Mutating a nanobody against a GFA family protein

The target is a GFA family protein from Sphingomonadales: MTIARHAHCRCGQLTATCFGAPVRVSACHCRACQRRTGGPFSAQARFPIDKVTIAGAFRVWERVAESGRHAWYRWCGECGGTIAYTNEGLDGLIAIPIGAFADDANDVELHP

The starting binder is a nanobody: EVQLVESGGGVVQPGGSLRLSCAASGSISNIAVKAWYRQAPGKQRELVALIIRSGDTYSADSVKGRFTISRVNAKDTVYLQMNSLRPEDTALYYCYMQRYLRTTFEQYWGQGTLVTVSS

Structure prediction before any mutation:
């Protein structure tokens, strides 16, 4: 039994296909996440990384969190949308911004 | 510098079948995902089917029931059996492999093999 969820950037060229259920859906209200997203919190679904495939051109932005751990954001250079990010210390997981699933029929399960 | 090499493309009539093959020119450790993508002229590249390390598979709705992805265990190979081909399946088909290590994400793309479905 397989369920696939499809995420994409605003222009559509950068996509992520996520196989199966996320292991966690979360929101973060820290100031860094507020500034990064422009909203009152970030919302993301985390999947096992070996169940996600990404296609399209992306750029990587690396940041160091207050904990000293690195995060790597993959984003579309054409439209600015973030497709996915990974975090030092969360090996084997990849986070997809919930908003990237906005056109997917199964996205209602992911809203925090 | 590993390369993915596709084969098996060609011209077929509607309703026909083709089997695409892909092999890596060397060894790729820790492959998590093997897949086929396709791109028709003027369109964006789209996922056709994937198989993950556990053997679980996914196929796009447009090909479900007609295309089957498979692999040979312990090898860096992947196949796509395409049955009941339609003109809209005409595209350049790309082999794709993806590996993850702790902080790295590596994608491998083939050069593509052309499939043309025409009457």
């Amino acid at each position: 039994m397989t369920i696939a969820r499809h995420a994409h950037c605003r222009c559509g060229q950068l996509t992520a296909t996520c196989f199966g259920a996320p292991v966690r859906v979360s929101a973060c209200h820290c100031r860094a996440c507020q500034r990064r997203t422009g909203g009152p919190f970030s919302a993301q679904a985390r999947f096992p990384i070996d169940k996600v495939t990404i296609a399209g051109a992306f750029r990587v932005w690396e940041r160091v969190a207050e904990s000293g751990r690195h995060a790597w954001y993959r984003w579309c250079g054409e439209c600015g949308g973030t497709i996915a990010y990974t975090n030092e210390g969360l090996d084997g997981l990849i986070a997809i911004p919930i908003g990237a699933f906005a056109d997917d029929a199964n996205d209602v399960e992911l809203h925090p | 510098e590993v390369q993915l090499v596709e084969s098996g493309g060609g011209v077929v009539q509607p309703g026909g079948s083709l089997r695409l093959s892909c092999a890596a020119s060397g060894s790729i450790s820790n492959i998590a995902v093997k897949a086929w993508y396709r791109q028709a002229p003027g369109k964006q590249r789209e996922l056709v089917a994937l198989i993950i390390r556990s053997g679980d598979t996914y196929s796009a709705d447009s090909v479900k029931g007609r295309f089957t992805i498979s692999r040979v265990n312990a090898k860096d190979t992947v196949y796509l059996q395409m049955n009941s081909l339609r003109p809209e399946d005409t595209a350049l088909y790309y082999c794709y492999m993806q590996r993850y290590l702790r902080t790295t994400f590596e994608q491998y793309w083939g050069q593509g093999t052309l499939v043309t479905v025409s009457s």

The site centres on a target strand running from Val52 to Ala55. From the CDR3 loop, binder Tyr96, Gln98 and Gln107 hydrogen-bond to its backbone, while Tyr100, Thr103 and Phe105 rest against target Ile49, Trp72 and Ile54, respectively. CDR2 reaches target Phe19, Asp50 and Lys51, and framework residues Tyr37 and Trp109 cover target Ala55. Numbering is sequential along each chain, with no antibody scheme.

Every structure and every effect on binding here is computed rather than measured. Each candidate is built from, and compared with, the best design so far, called the parent sequence.

Do glutamate in place of Asp56 and isoleucine in place of Thr103 strengthen or weaken the binder's complex with the target?

Prediction: They strengthen it. In CDR2, Asp56 has no lasting contact, whereas the longer glutamate reaches target Lys51 to form a salt bridge. Ile103 keeps the contact with target Trp72 and offers its ring a more hydrophobic surface, and binder Phe105 now also meets target Ile94. Either mutation could account for the gain, and both enter the parent sequence.

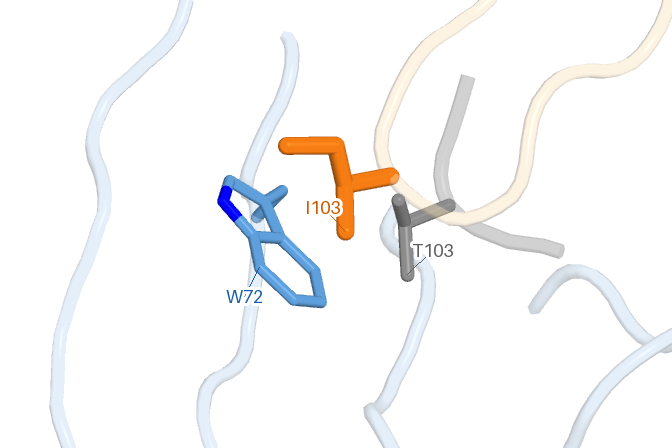
Isoleucine (new, orange) in place of Thr103 (old, gray), beside Trp72 (target, blue). The close-ups each come from a single predicted structure, whose polar contacts are dashed; some don't hold up in repeat predictions, and the text doesn't count them.

How is the thermodynamic favourability of binding affected by tryptophan in place of Glu56?

Prediction: It goes down sharply. Glu56 pairs with target Lys51, but with tryptophan the binder can no longer be placed reliably on the target. The large, rigid ring may be hard to accommodate here, and Glu56 stays.

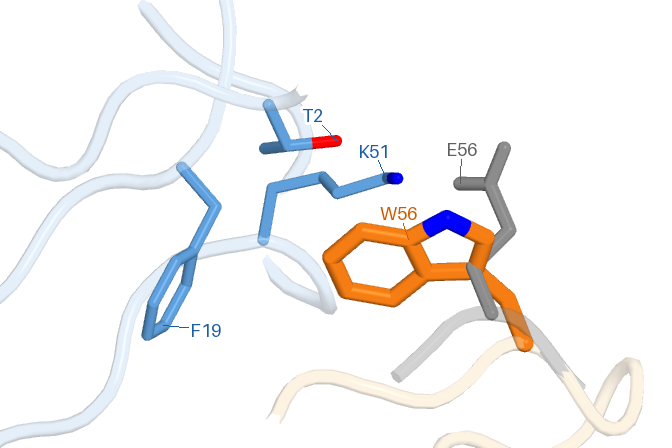
Tryptophan in place of Glu56, with target Thr2, Phe19 and Lys51.

How do glutamate in place of Val33 and alanine in place of Tyr100 change affinity for the target?

Prediction: They probably lower it greatly, and no dependable binding mode emerges. In CDR1, Val33 grazes target Asp50, Val52 and Thr53, so a glutamate might be repelled by the aspartate. Alanine removes the side chain that lies against target Ile49 and hydrogen-bonds to the backbone of target Gly92. The two effects cannot be separated.

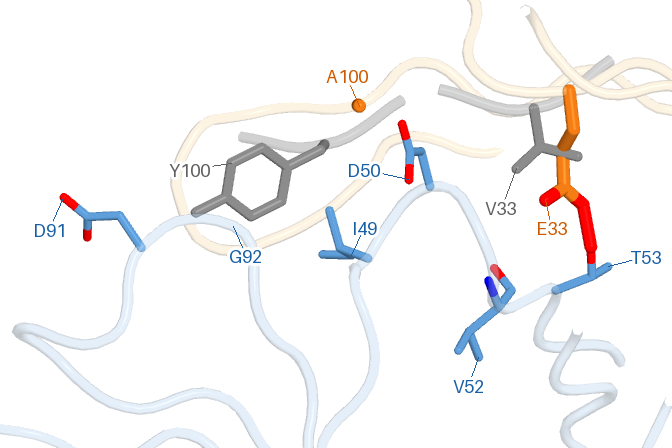
Glutamate in place of Val33 and alanine in place of Tyr100, with target Ile49, Asp50, Thr53 and Gly92.

Do leucine in place of Ile103 and tyrosine in place of Gln107 strengthen or weaken the complex?

Prediction: They weaken it greatly, leaving its geometry uncertain. In the parent sequence, Ile103 touches target Trp72, while Gln107 bonds to the backbone of target Ile54 and meets target Phe58. Tyrosine may be unable to reproduce that bond, though leucine's different branching could also matter.

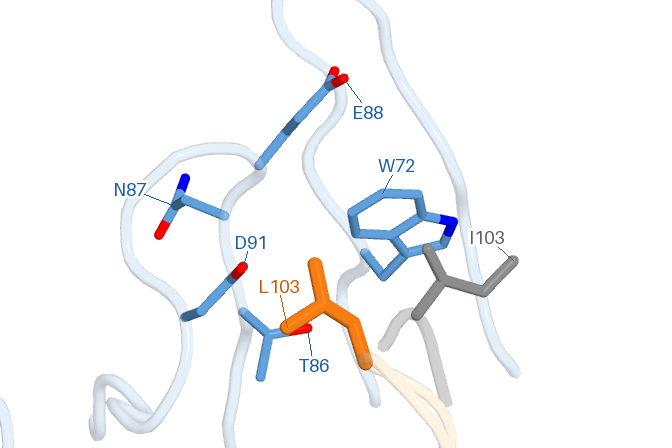
Leucine in place of Ile103, with target Trp72, Thr86 and Asp91.

How is the favourability of binding affected by tyrosine in place of Leu50 and asparagine in place of Tyr96?

Prediction: It drops steeply, with no trustworthy arrangement of the two proteins. Leu50, in CDR2, sits against target Phe19, and Tyr96 bonds to the backbone of target Ile54. A ring may crowd the first position, asparagine may be too short for the second, or both.

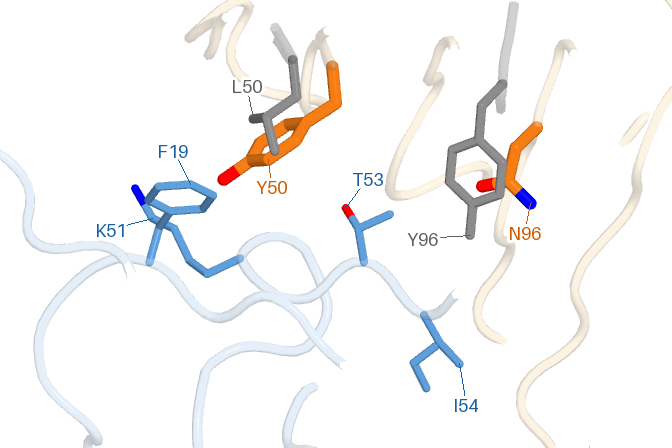
Tyrosine in place of Leu50 and asparagine in place of Tyr96, with target Phe19, Lys51, Thr53 and Ile54.

How does valine in place of Thr104 change affinity?

Prediction: It probably leaves it about the same. In CDR3, Thr104 only brushes target Arg74, and the similarly sized valine makes no persistent contact. The hydroxyl seems to matter little, and without a gain the parent sequence keeps threonine.

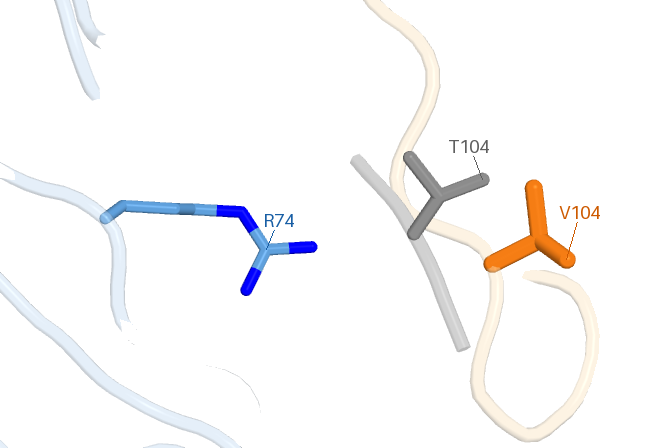
Valine in place of Thr104, with target Arg74.

Do lysine in place of Leu50 and glycine in place of Phe105 strengthen or weaken the complex?

Prediction: They weaken it severely, and the binder's position becomes unclear. Phe105 nestles among target Ile49, Ile54, Arg74 and Ile94, a largely hydrophobic patch that glycine cannot fill. Lysine brings a charge to where Leu50 meets target Phe19. Either could be costly.

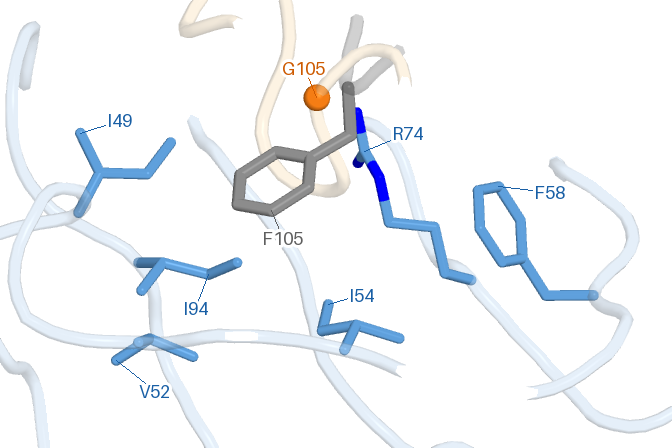
Glycine in place of Phe105, laid onto the parent's pose, with target Ile49, Ile54, Arg74 and Ile94.

How is the favourability of binding affected by asparagine in place of Phe105?

Prediction: It goes down sharply, and no reliable complex is found. This mutation alone removes the ring that contacts target Ile49, Ile54, Arg74 and Ile94. A small polar amide is a poor partner for isoleucines, which suggests that Phe105 serves as a hydrophobic anchor.

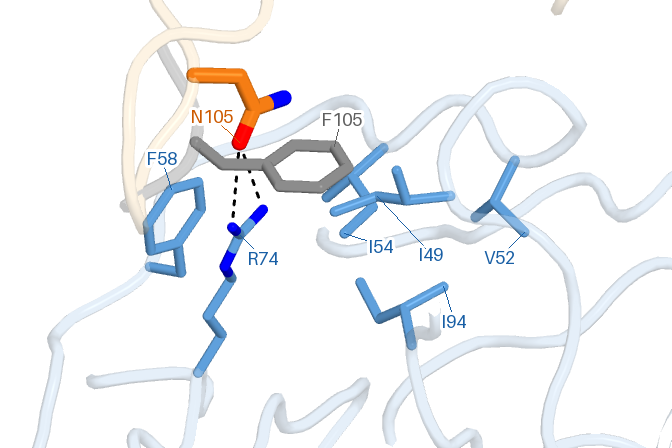
Asparagine in place of Phe105, with target Ile49, Ile54, Arg74 and Ile94.

How do phenylalanine in place of Tyr100 and tyrosine in place of Phe105 change affinity?

Prediction: They probably lower it, and the new contacts are uncertain. Position 100, which meets target Ile49 and bonds to the backbone of target Gly92, loses a hydroxyl. Position 105 gains one near the target's isoleucines, where burying a polar group could be expensive. Neither mutation can be blamed alone.

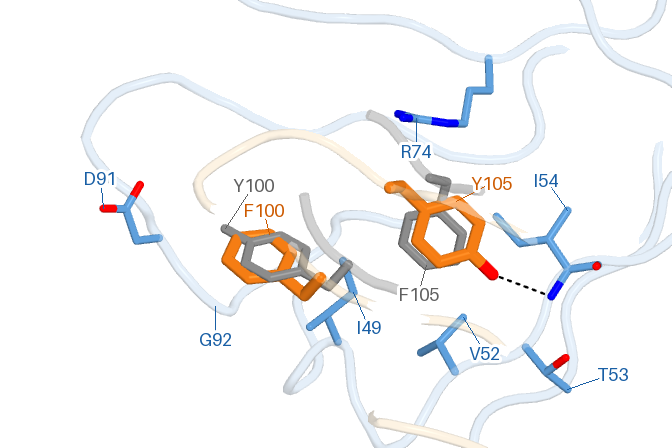
Phenylalanine in place of Tyr100 and tyrosine in place of Phe105, with target Ile49, Ile54, Arg74 and Gly92.

Does serine in place of Val33 strengthen or weaken the complex?

Prediction: It strengthens it greatly. Where valine only skims the target, serine fits against target Thr53 and hydrogen-bonds to it. A small hydroxyl side chain appears to suit this polar spot.

Binder Leu50, Ile52 and Glu56 also gain contacts with target Thr17, Phe19 and Thr2, respectively. In exchange, binder Ala32 leaves target Asp50, and binder Tyr37 and Gln107 lose their bonds to target Thr53 and Ile54. Ser33 joins the parent sequence.

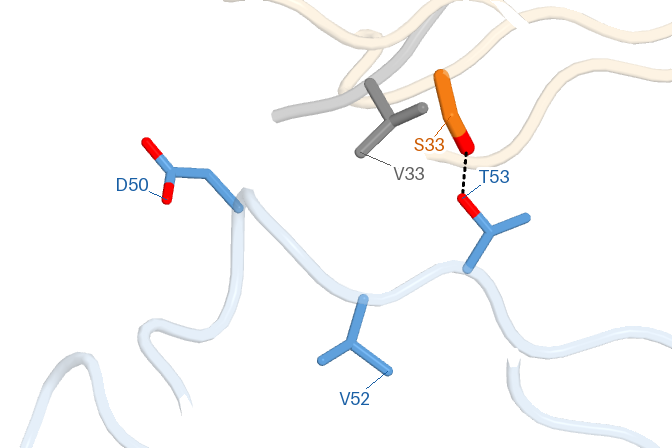
Serine in place of Val33, with target Asp50, Val52 and Thr53.

How is the favourability of binding affected by tyrosine in place of Leu50 and isoleucine in place of Tyr100?

Prediction: It falls a long way. Leu50 touches target Thr17, Phe19 and Thr53, whereas tyrosine leaves the first of these and reaches the backbone of target Asp50 and Val52 with new hydrogen bonds. Ile100 still meets target Ile49. The binder shifts, however, separating Ser33 from target Thr53 and Ile52 from target Phe19. The larger ring may disrupt more than its bonds repay, although Ile100 could contribute.

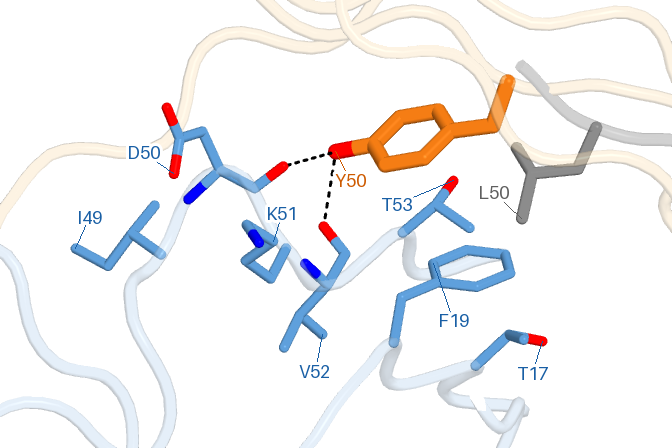
Tyrosine in place of Leu50, with target Thr17, Phe19, Asp50, Val52 and Thr53.

How does tyrosine in place of Ile52 change affinity?

Prediction: It probably lowers it. Both side chains contact target Phe19 and Lys51, but the neighbours suffer. Binder Ser33 loses its packing against target Thr53, Leu50 its contact with target Phe19, and Glu56 its hydrogen bond to target Thr2. The extra bulk seems to unsettle the fit, even though binder Tyr96 gains contact with target Thr53.

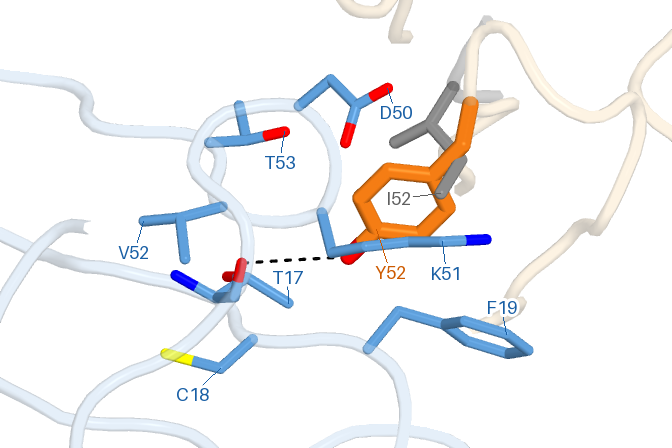
Tyrosine in place of Ile52, with target Phe19, Lys51 and Thr53.

Do arginines in place of Leu50 and Glu56 strengthen or weaken the complex?

Prediction: They weaken it greatly, and no convincing placement remains. One puts a long, charged side chain where leucine fits against target Thr17, Phe19 and Thr53. The other reverses the charge facing target Lys51. Crowding and repulsion are both plausible causes.

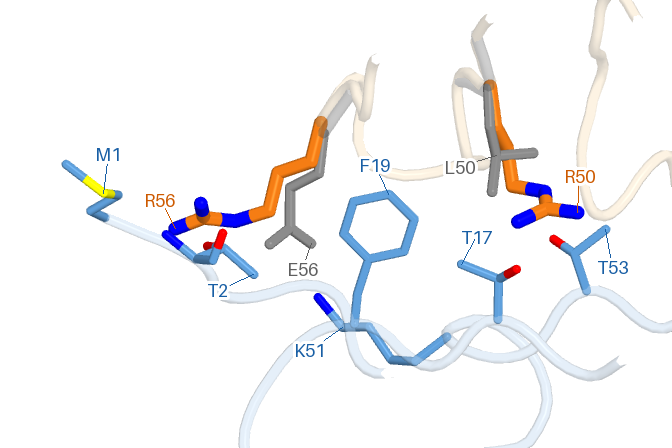
Arginines in place of Leu50 and Glu56, laid onto the parent's pose, with target Thr2, Thr17, Phe19 and Lys51.

How is the favourability of binding affected by threonine in place of Glu56?

Prediction: It is essentially unaffected. Threonine still lies against target Thr2 and Phe19, but lacks glutamate's hydrogen bond to the former and its salt bridge to target Lys51. Those polar links appear dispensable here, perhaps because water competes for them. The parent sequence retains Glu56.

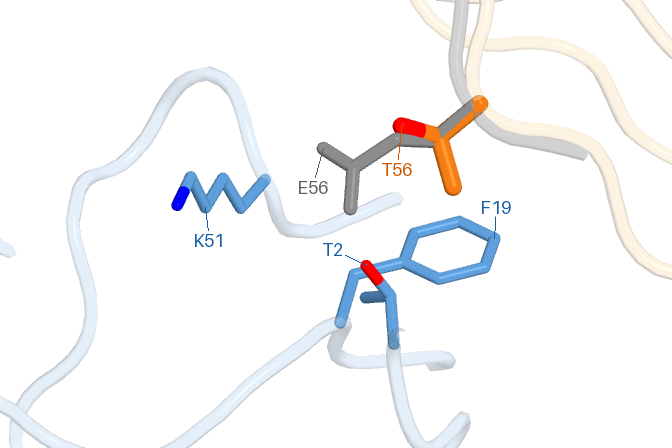
Threonine in place of Glu56, with target Thr2, Phe19 and Lys51.

How does leucine in place of Tyr96 change affinity?

Prediction: It probably lowers it greatly. Tyrosine bonds to the backbone of target Ile54 and rests on target Ala55, while leucine, shorter and without a hydroxyl, scarcely reaches the strand. Binder Gln107 moves its backbone bond from target Gly56 to Ile54, and binder Arg53 and Arg102 gain salt bridges to target Asp50 and Asp91. These apparently cannot replace what tyrosine provides.

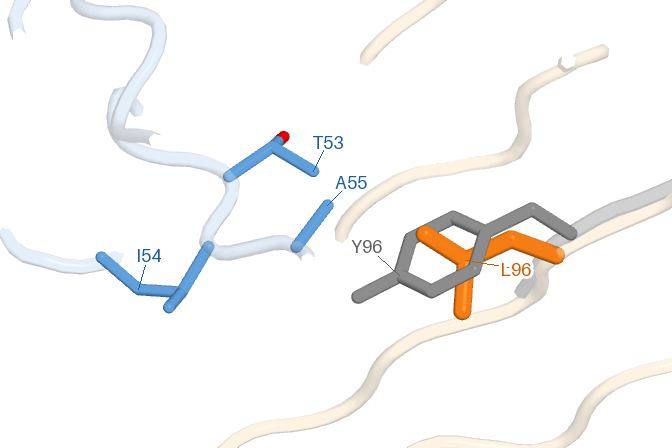
Leucine in place of Tyr96, with target Thr53, Ile54 and Ala55.

Do asparagine in place of Ala32 and leucine in place of Tyr100 strengthen or weaken the complex?

Prediction: They strengthen it. In CDR1, Ala32 has no stable contact, while asparagine lightly touches target Ile49, Asp50 and Val52. Leu100 keeps tyrosine's contact with target Ile49 and adds target Asp50. Binder Tyr96 and Ile103 pick up target Thr53 and Thr86, though Phe105 loses target Phe58. A closer overall fit may explain the gain, which belongs to the pair, and both mutations are carried forward.

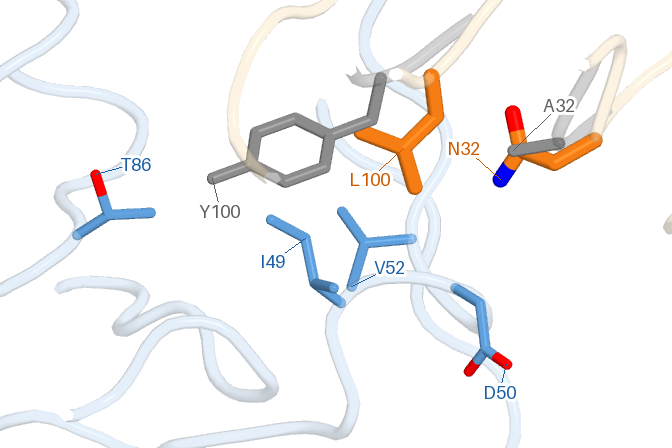
Asparagine in place of Ala32 and leucine in place of Tyr100, with target Ile49, Asp50, Val52 and Thr86.

How is the favourability of binding affected by arginine in place of Thr57?

Prediction: It hardly changes. Either side chain at this CDR2 position only grazes target Phe19, which may explain the tolerance. Binder Arg45 and Tyr58 lose hydrogen bonds to target Gln13 and His6, and Tyr96 loses contact with target Thr53, at no evident cost. Thr57 stays.

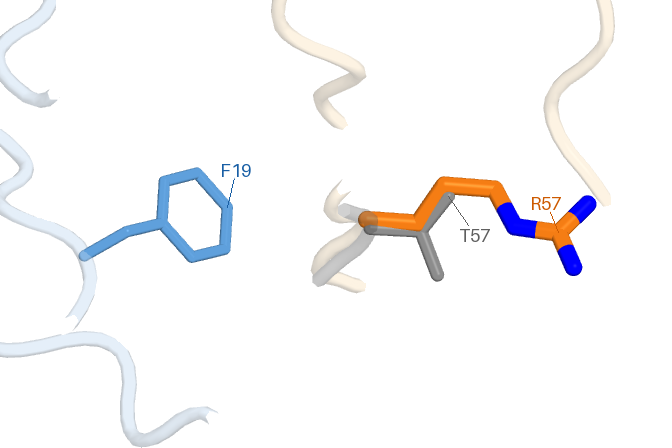
Arginine in place of Thr57, with target Phe19.

How does phenylalanine in place of Ile103 change affinity?

Prediction: It probably leaves it about the same. The ring keeps contact with target Trp72 and Asp91, and trades packing against target Ile49 and Thr86 for Glu88. New hydrogen bonds link its backbone to target Thr86 and binder Asn32 to the target backbone, but Phe105 loses target Ile49 and Ile94, and Tyr58 its bond to target His6. Gains and losses seem to cancel, and Ile103 is kept.

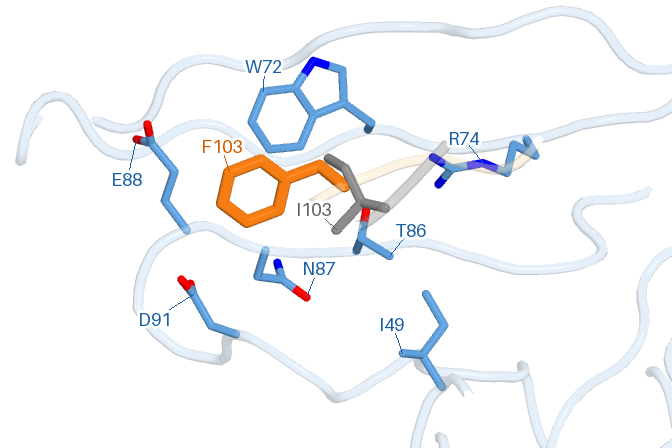
Phenylalanine in place of Ile103, with target Ile49, Trp72, Thr86, Glu88 and Asp91.

The best design overall carries Asn32, Ser33, Glu56, Leu100 and Ile103. It is predicted to bind far better than the starting nanobody, with a confidently modelled interface.

Its sequence is: EVQLVESGGGVVQPGGSLRLSCAASGSISNINSKAWYRQAPGKQRELVALIIRSGETYSADSVKGRFTISRVNAKDTVYLQMNSLRPEDTALYYCYMQRLLRITFEQYWGQGTLVTVSS

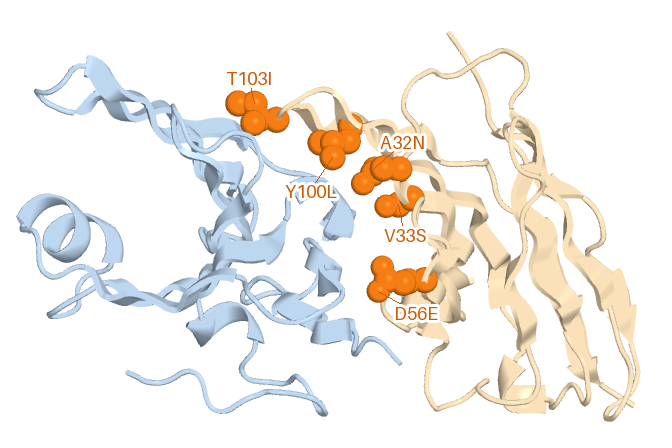
The final complex, with the target pale blue, the binder pale orange and the side chains that differ from the start as orange spheres.

What does this target want from a binder? The predictions favour hydrogen bonds along its Val52 to Ala55 strand, with hydrophobic packing on either side. Binder Tyr96 and Gln98 bond to the strand's backbone, although only Tyr96 is tested by mutation, and a small polar serine at position 33 engages target Thr53. On one side, Phe105 supplies a nonpolar ring for target Ile49, Ile54 and Ile94, supported by leucine at 100, favoured together with Asn32, and by isoleucine or phenylalanine at 103. On the other, the medium-sized aliphatic Leu50 and Ile52 cover target Phe19.

The predictions allow glutamate or threonine at binder position 56, and tolerate the substitutions tried at the peripheral positions 57 and 104. They argue against a small polar residue at 105, leucine at 96, and bulky rings at 52 or 56. Large or charged residues at 50 also fare badly, though always alongside a second mutation. Above all, they favour side chains that add contact while preserving the fit of Ser33, Tyr96 and Phe105.